The target is a reverse transcriptase domain-containing protein from Pseudomonas.

Target sequence: MTSFYLRGVQTIPCMSIFAEEFLPKISCFNSLTRDLRKASIEVKHLVFLDNKIFIDPSSVRQLQREFGQELRGIRYSTEGRVTRNTVTIREVDVVWLTQVKEQDQ

Starting antibody Fv, with heavy and light chains each numbered sequentially: VH: EVQLVESGAEVKKPGSSVKVSCKASGDIFSSLDISWVRQAPGQGLEWMGGIFTLFDATNYAQKFQGRVTITADESTSTAYMELSSLRSEDTAVYYCARKIYVDVGGGYYRSGGLVWGQGTTVTVSS VL: QSALTQPASVSGSLGQSVTISCTGSSSDVGRLYGLSWYQQHPGKAPNLMIYDTNRASGVSNRFSGSKSGNTASLTISGLQAEDEADYYCSSLLNVYIYVFGGGTKLTVL

Nothing here has been measured; all structures and effects on binding are computed predictions.

The first step makes light Y96F in CDR-L3, where the tyrosine rests against target G68 and L71. With this edit in place, predicted binding rises sharply, and the variant becomes the current lead. The phenylalanine keeps those contacts and reaches target Q64, while heavy S111 gains a hydrogen bond to the target I74 backbone and light N94 loses one to target Q69. The hydroxyl may be costly to bury against this largely nonpolar patch.

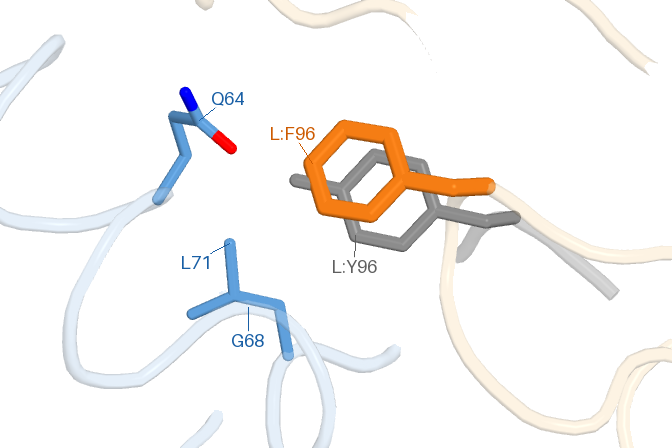
Light Y96F, with the old side chain in gray, the new one in orange, and target Q64, G68 and L71 in blue. In every panel, a dashed line is a polar contact in that particular model; the description keeps to bonds found in a majority of the models.

The next step combines light Y33D+F96Y. Light Y33, in CDR-L1, lies against target R72 and G73 and hydrogen-bonds to the latter's backbone; light F96 touches target Q64, G68 and L71. The pair's predicted effect is to weaken binding, so it is dropped. The aspartate only grazes target R72, and the restored tyrosine loses target Q64. The returning hydroxyl is a plausible cause, though this step cannot separate the edits.

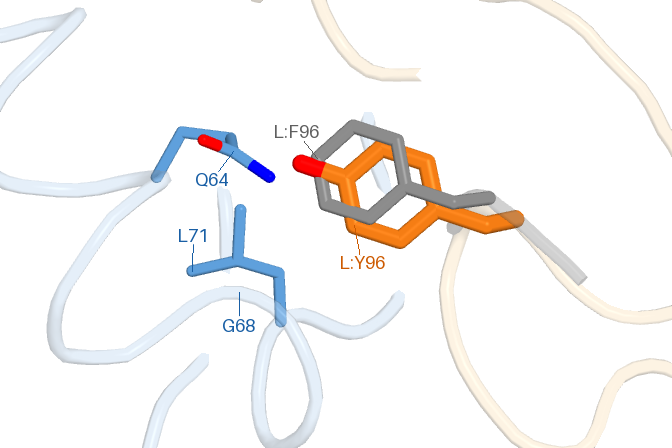
Light F96Y beside target Q64, G68 and L71.

Heavy F55W alters a CDR-H2 phenylalanine nestled among target V60, Q64, L71, I74 and W96. This variant is predicted to bind far less tightly than the current lead. It cannot be placed reliably on the target, so its contacts are unknown, but the indole may be too large for this mostly hydrophobic pocket.

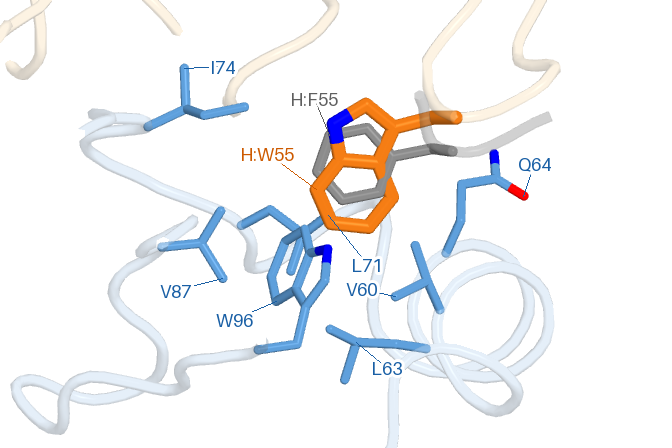
Heavy F55W among target V60, L63, Q64, L71, I74, V87 and W96.

Heavy F55L replaces the same ring, between target V60, Q64, L71, I74 and W96, with an aliphatic side chain. With leucine in place, computed binding falls steeply, and the phenylalanine stays. Again no dependable arrangement emerges. Hydrophobicity alone seems insufficient, and the pocket probably selects for size and shape.

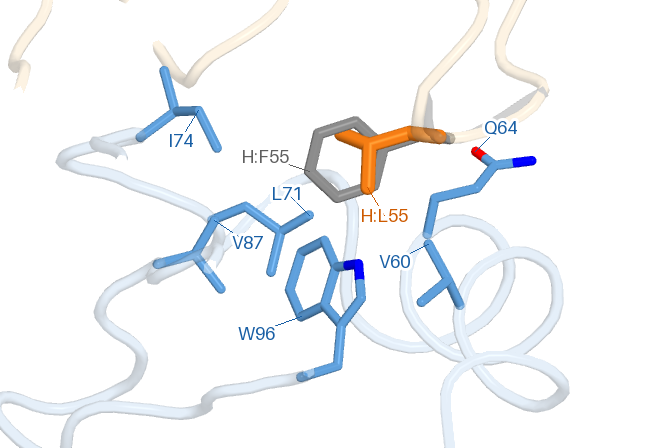
Heavy F55L laid onto the earlier design's pose, with target V60, Q64, L71, I74, V87 and W96.

Heavy I100R+R110E edits CDR-H3, where I100 has no persistent target contact and R110 presses against the like-charged target R75. What the pair does to predicted binding is strengthen it, and both edits enter the current lead. Heavy E110 lies against target I74 and hydrogen-bonds to its backbone, while heavy R100 finds no lasting partner. Heavy K99 also meets target I74 as heavy F52 eases away. Relief of charge repulsion is a reasonable explanation, but neither edit can be credited alone.

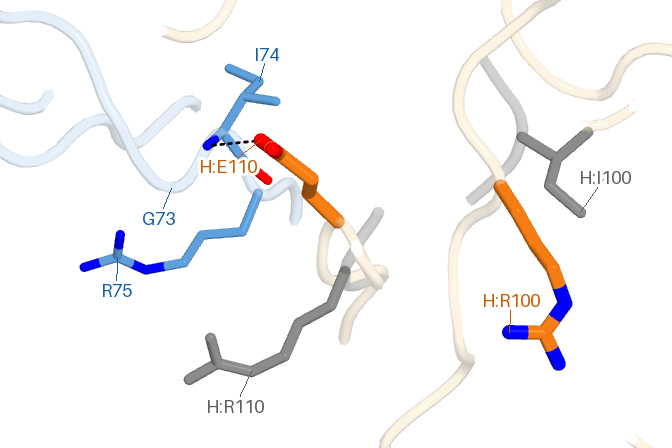
Heavy I100R+R110E with target G73, I74 and R75.

Heavy D56Q neutralizes a CDR-H2 aspartate that rests on target R61, forms a salt bridge with it, and hydrogen-bonds through its own backbone to target Q64. The variant is expected to bind about as tightly as the current lead and is not adopted. Glutamine keeps these contacts apart from the salt bridge, and light L93 loses its backbone hydrogen bond to target R72. The charge pair apparently contributes little.

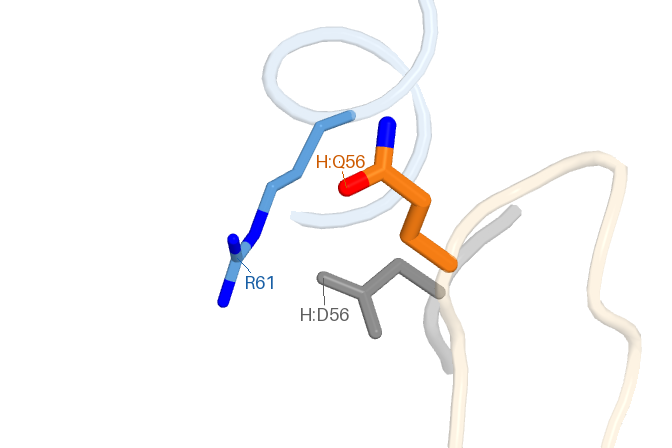
Heavy D56Q next to target R61.

Light Y33D now comes alone, replacing the tyrosine that leans on target R72 and hydrogen-bonds to the target G73 backbone. With it in place, modelled binding stays level, and the current lead stands. The aspartate forms a salt bridge with target R72, and heavy F52 regains target I74. One polar interaction may substitute for another, which also points to light F96Y as the liability in the earlier pair, although the background has since changed.

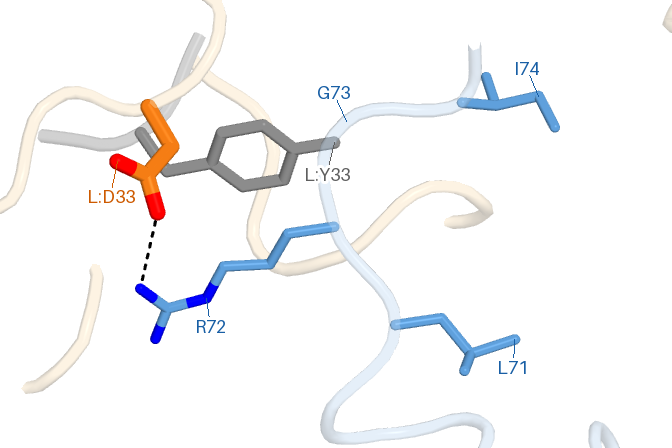
Light Y33D with target L71, R72, G73 and I74.

Heavy Y101V shortens a CDR-H3 residue that lies against target Y76. Its computed effect is to leave binding about as it is, and the edit is not kept. Valine makes no sustained contact, while heavy Y109 moves onto target Y76 and heavy L54 leaves it. Other residues around that ring may make heavy Y101 dispensable.

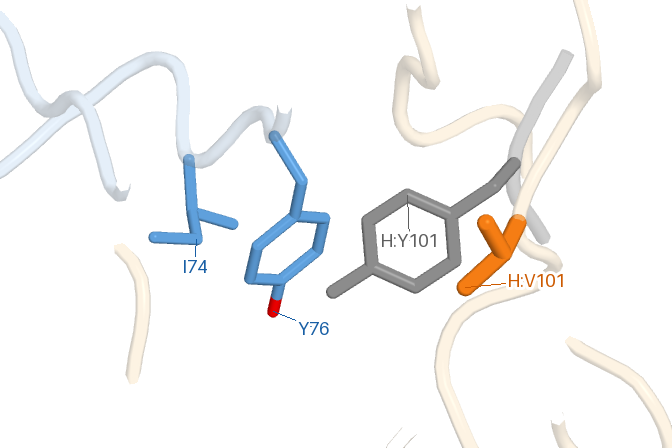
Heavy Y101V near target I74 and Y76.

Light Y33I puts a branched hydrocarbon where the tyrosine meets target R72 and the backbone of target G73. This variant is predicted to bind less tightly than the current lead and is set aside. Isoleucine still touches target R72 but offers neither tyrosine's hydrogen bond nor aspartate's salt bridge, suggesting that the position benefits from a polar interaction of either kind.

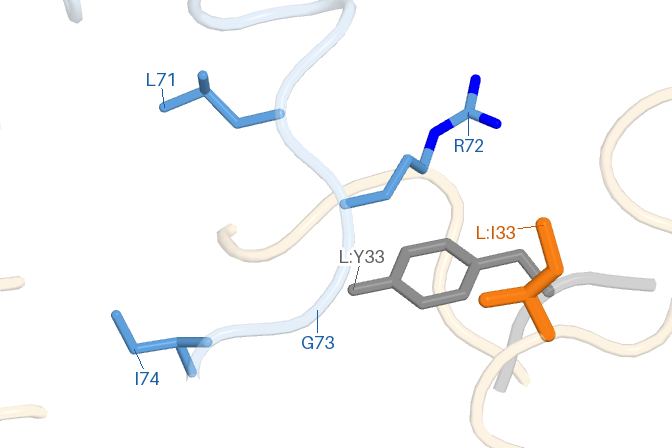
Light Y33I alongside target L71, R72, G73 and I74.

Heavy Y101M exchanges the ring that rests on target Y76 for a flexible side chain. With methionine in place, predicted binding holds about level, and the current lead is unchanged. The contact with target Y76 survives. Since valine fares similarly without it, this contact probably matters little.

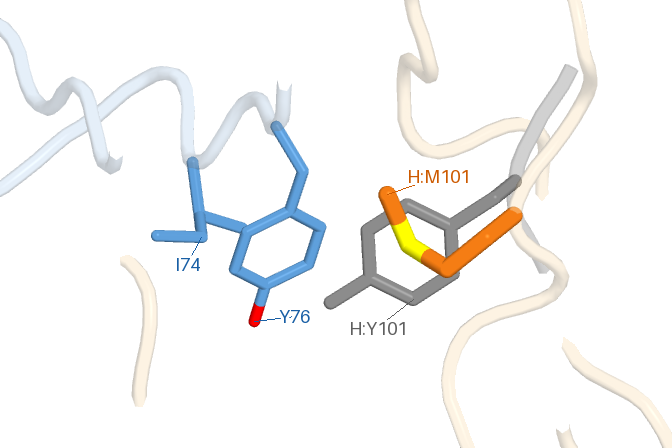
Heavy Y101M near target I74 and Y76.

Light V95Y enlarges a CDR-L3 valine that sits against target L71, R72 and I74 and shares a main-chain hydrogen bond with target L71. What the edit does to modelled binding is weaken it greatly, so the valine remains. No trustworthy binding geometry is obtained. A tyrosine may crowd a site where the backbones must approach closely.

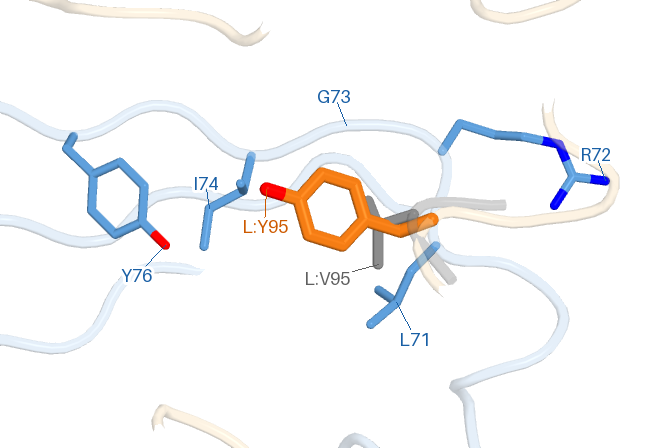
Light V95Y with target L71, R72, I74 and Y76.

Heavy F55I + light N94H changes both chains. Heavy F55 occupies the pocket of target V60, Q64, L71, I74, V87 and W96, and light N94, in CDR-L3, touches target Q69. The variant is predicted to bind far less tightly than the current lead and is discarded. Its placement is too uncertain to yield contacts. Losing the phenylalanine would fit the earlier results there, but the histidine may also contribute.

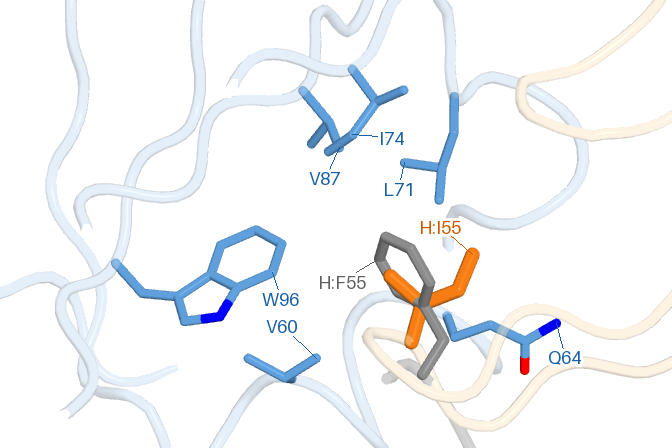
Heavy F55I among target V60, Q64, L71, I74, V87 and W96.

Light N94Q lengthens the amide touching target Q69 by a methylene. With this edit in place, predicted binding drops sharply, and the asparagine is retained. Glutamine touches target G68 as well as Q69, but light V95 loses target R72 and light F96 loses target G68. The longer side chain seems to gain its contact at its neighbors' expense.

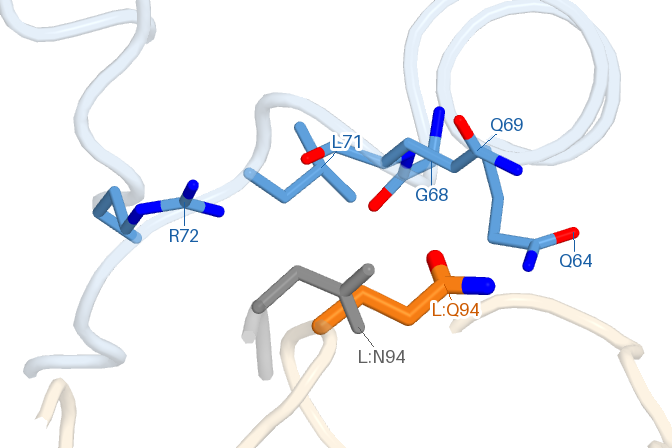
Light N94Q with target Q64, G68, Q69, L71 and R72.

Heavy F52M replaces a CDR-H2 ring that only brushes target I74 and Y76. Its predicted effect is to weaken binding severely, and it is not carried forward. Methionine holds no stable contact with the target. Such faint contacts do not explain so large a loss; the ring may instead brace the surrounding binder loops.

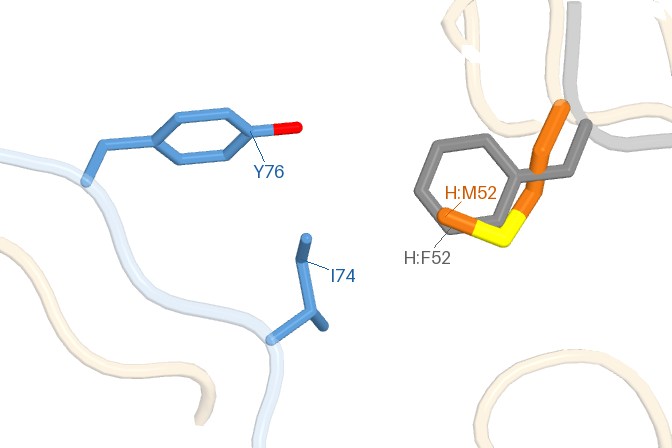
Heavy F52M near target I74 and Y76.

Light N94E substitutes a longer, acidic residue for the asparagine beside target Q69. This variant is expected to bind far less tightly than the current lead, which stands. Glutamate touches target G68 and Q69 and hydrogen-bonds to target Q64, and heavy S31 gains a hydrogen bond to target Y76. However, light V95 loses target R72, and light F96 loses target G68 and L71. As with glutamine, extra length probably unseats the loop.

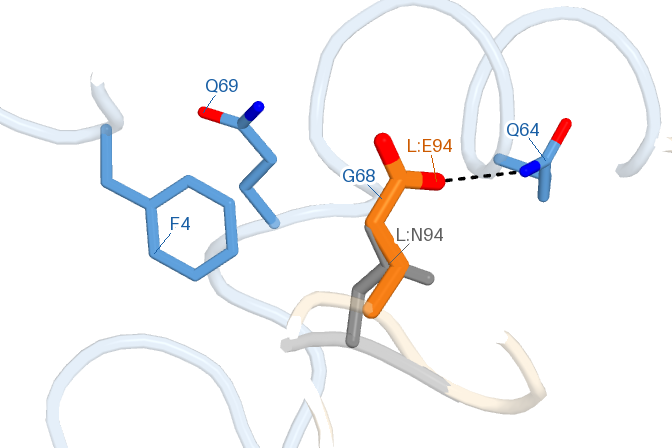
Light N94E, with the old binder laid onto the new pose, near target F4, Q64, G68 and Q69.

Heavy F29Y adds a hydroxyl to the CDR-H1 ring that lies on target Y76. With it in place, computed binding rises, and the variant becomes the current lead. The tyrosine keeps that contact and hydrogen-bonds to target N85. Heavy F52 settles on target I74, and heavy Y108 meets target Y76 as heavy L54 leaves it. The gain could reflect either the new bond or the repacking.

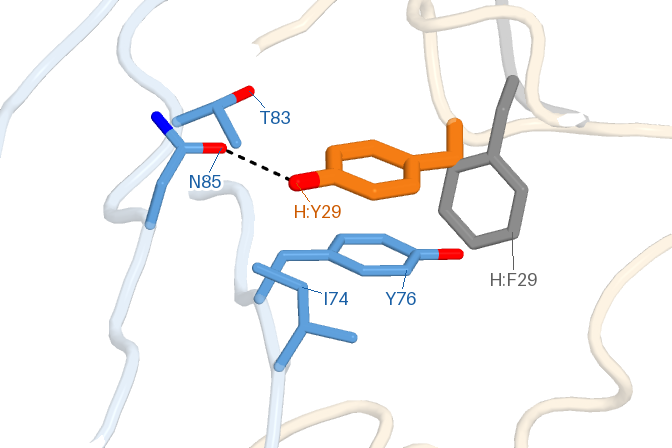
Heavy F29Y with target I74, Y76, T83 and N85.

Heavy Y29I then replaces this tyrosine, which touches target Y76 and bonds to target N85. Its modelled effect is to leave binding much as it is, so the tyrosine stays. Isoleucine keeps target Y76 but loses the hydrogen bond. Heavy L54 shifts from target N85 to Y76, to which heavy Y101 now hydrogen-bonds, while heavy Y108 and E110 no longer lie against target Y76 and G73, respectively. The bond to target N85 thus appears replaceable.

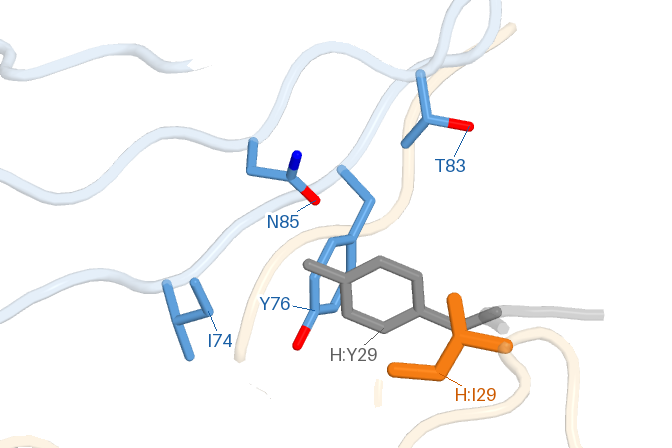
Heavy Y29I with target I74, Y76, T83 and N85.

The best design of the series carries heavy F29Y+I100R+R110E and light Y96F. It is predicted to bind far more tightly than the start, and its interface is modelled with confidence.

Final sequence: VH: EVQLVESGAEVKKPGSSVKVSCKASGDIYSSLDISWVRQAPGQGLEWMGGIFTLFDATNYAQKFQGRVTITADESTSTAYMELSSLRSEDTAVYYCARKRYVDVGGGYYESGGLVWGQGTTVTVSS VL: QSALTQPASVSGSLGQSVTISCTGSSSDVGRLYGLSWYQQHPGKAPNLMIYDTNRASGVSNRFSGSKSGNTASLTISGLQAEDEADYYCSSLLNVFIYVFGGGTKLTVL

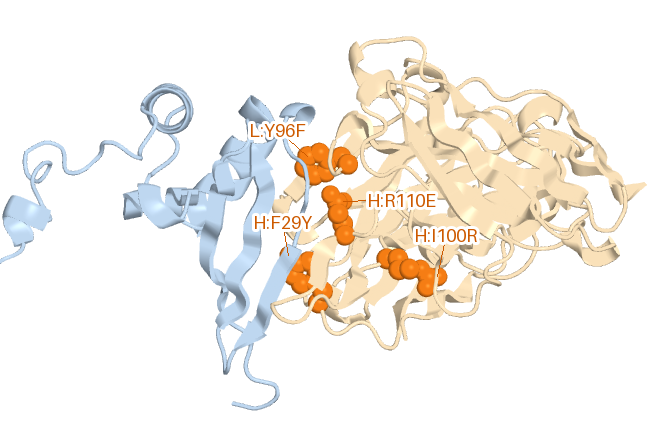
The whole final complex, with the target in pale blue, the binder in pale orange, and side chains that differ from the start as orange spheres.

Against this target, the predictions favor closely fitted nonpolar side chains around the target loop from L71 to I74 and the adjoining helical residues. Phenylalanine is preferred at heavy 55, in the pocket bounded by target V60, L71, I74, V87 and W96; at heavy 52, despite its sparse contacts; and at light 96, against target Q64, G68 and L71. A compact asparagine at light 94 and valine at light 95 appear to keep CDR-L3 seated.

Near the target's basic residues, the predictions favor a polar partner, tyrosine or aspartate, at light 33 beside target R72, and glutamate at heavy 110 near target R75, tested only together with arginine at heavy 100. Against target Y76, tyrosine or isoleucine serves at heavy 29, while heavy 101 is tolerant, and the charge at heavy 56 appears optional. The changes to avoid, by these predictions, are a larger ring or an aliphatic residue at heavy 55, methionine at heavy 52, longer side chains at light 94, a bulky ring at light 95, a hydroxyl on the ring at light 96, and a purely aliphatic residue at light 33.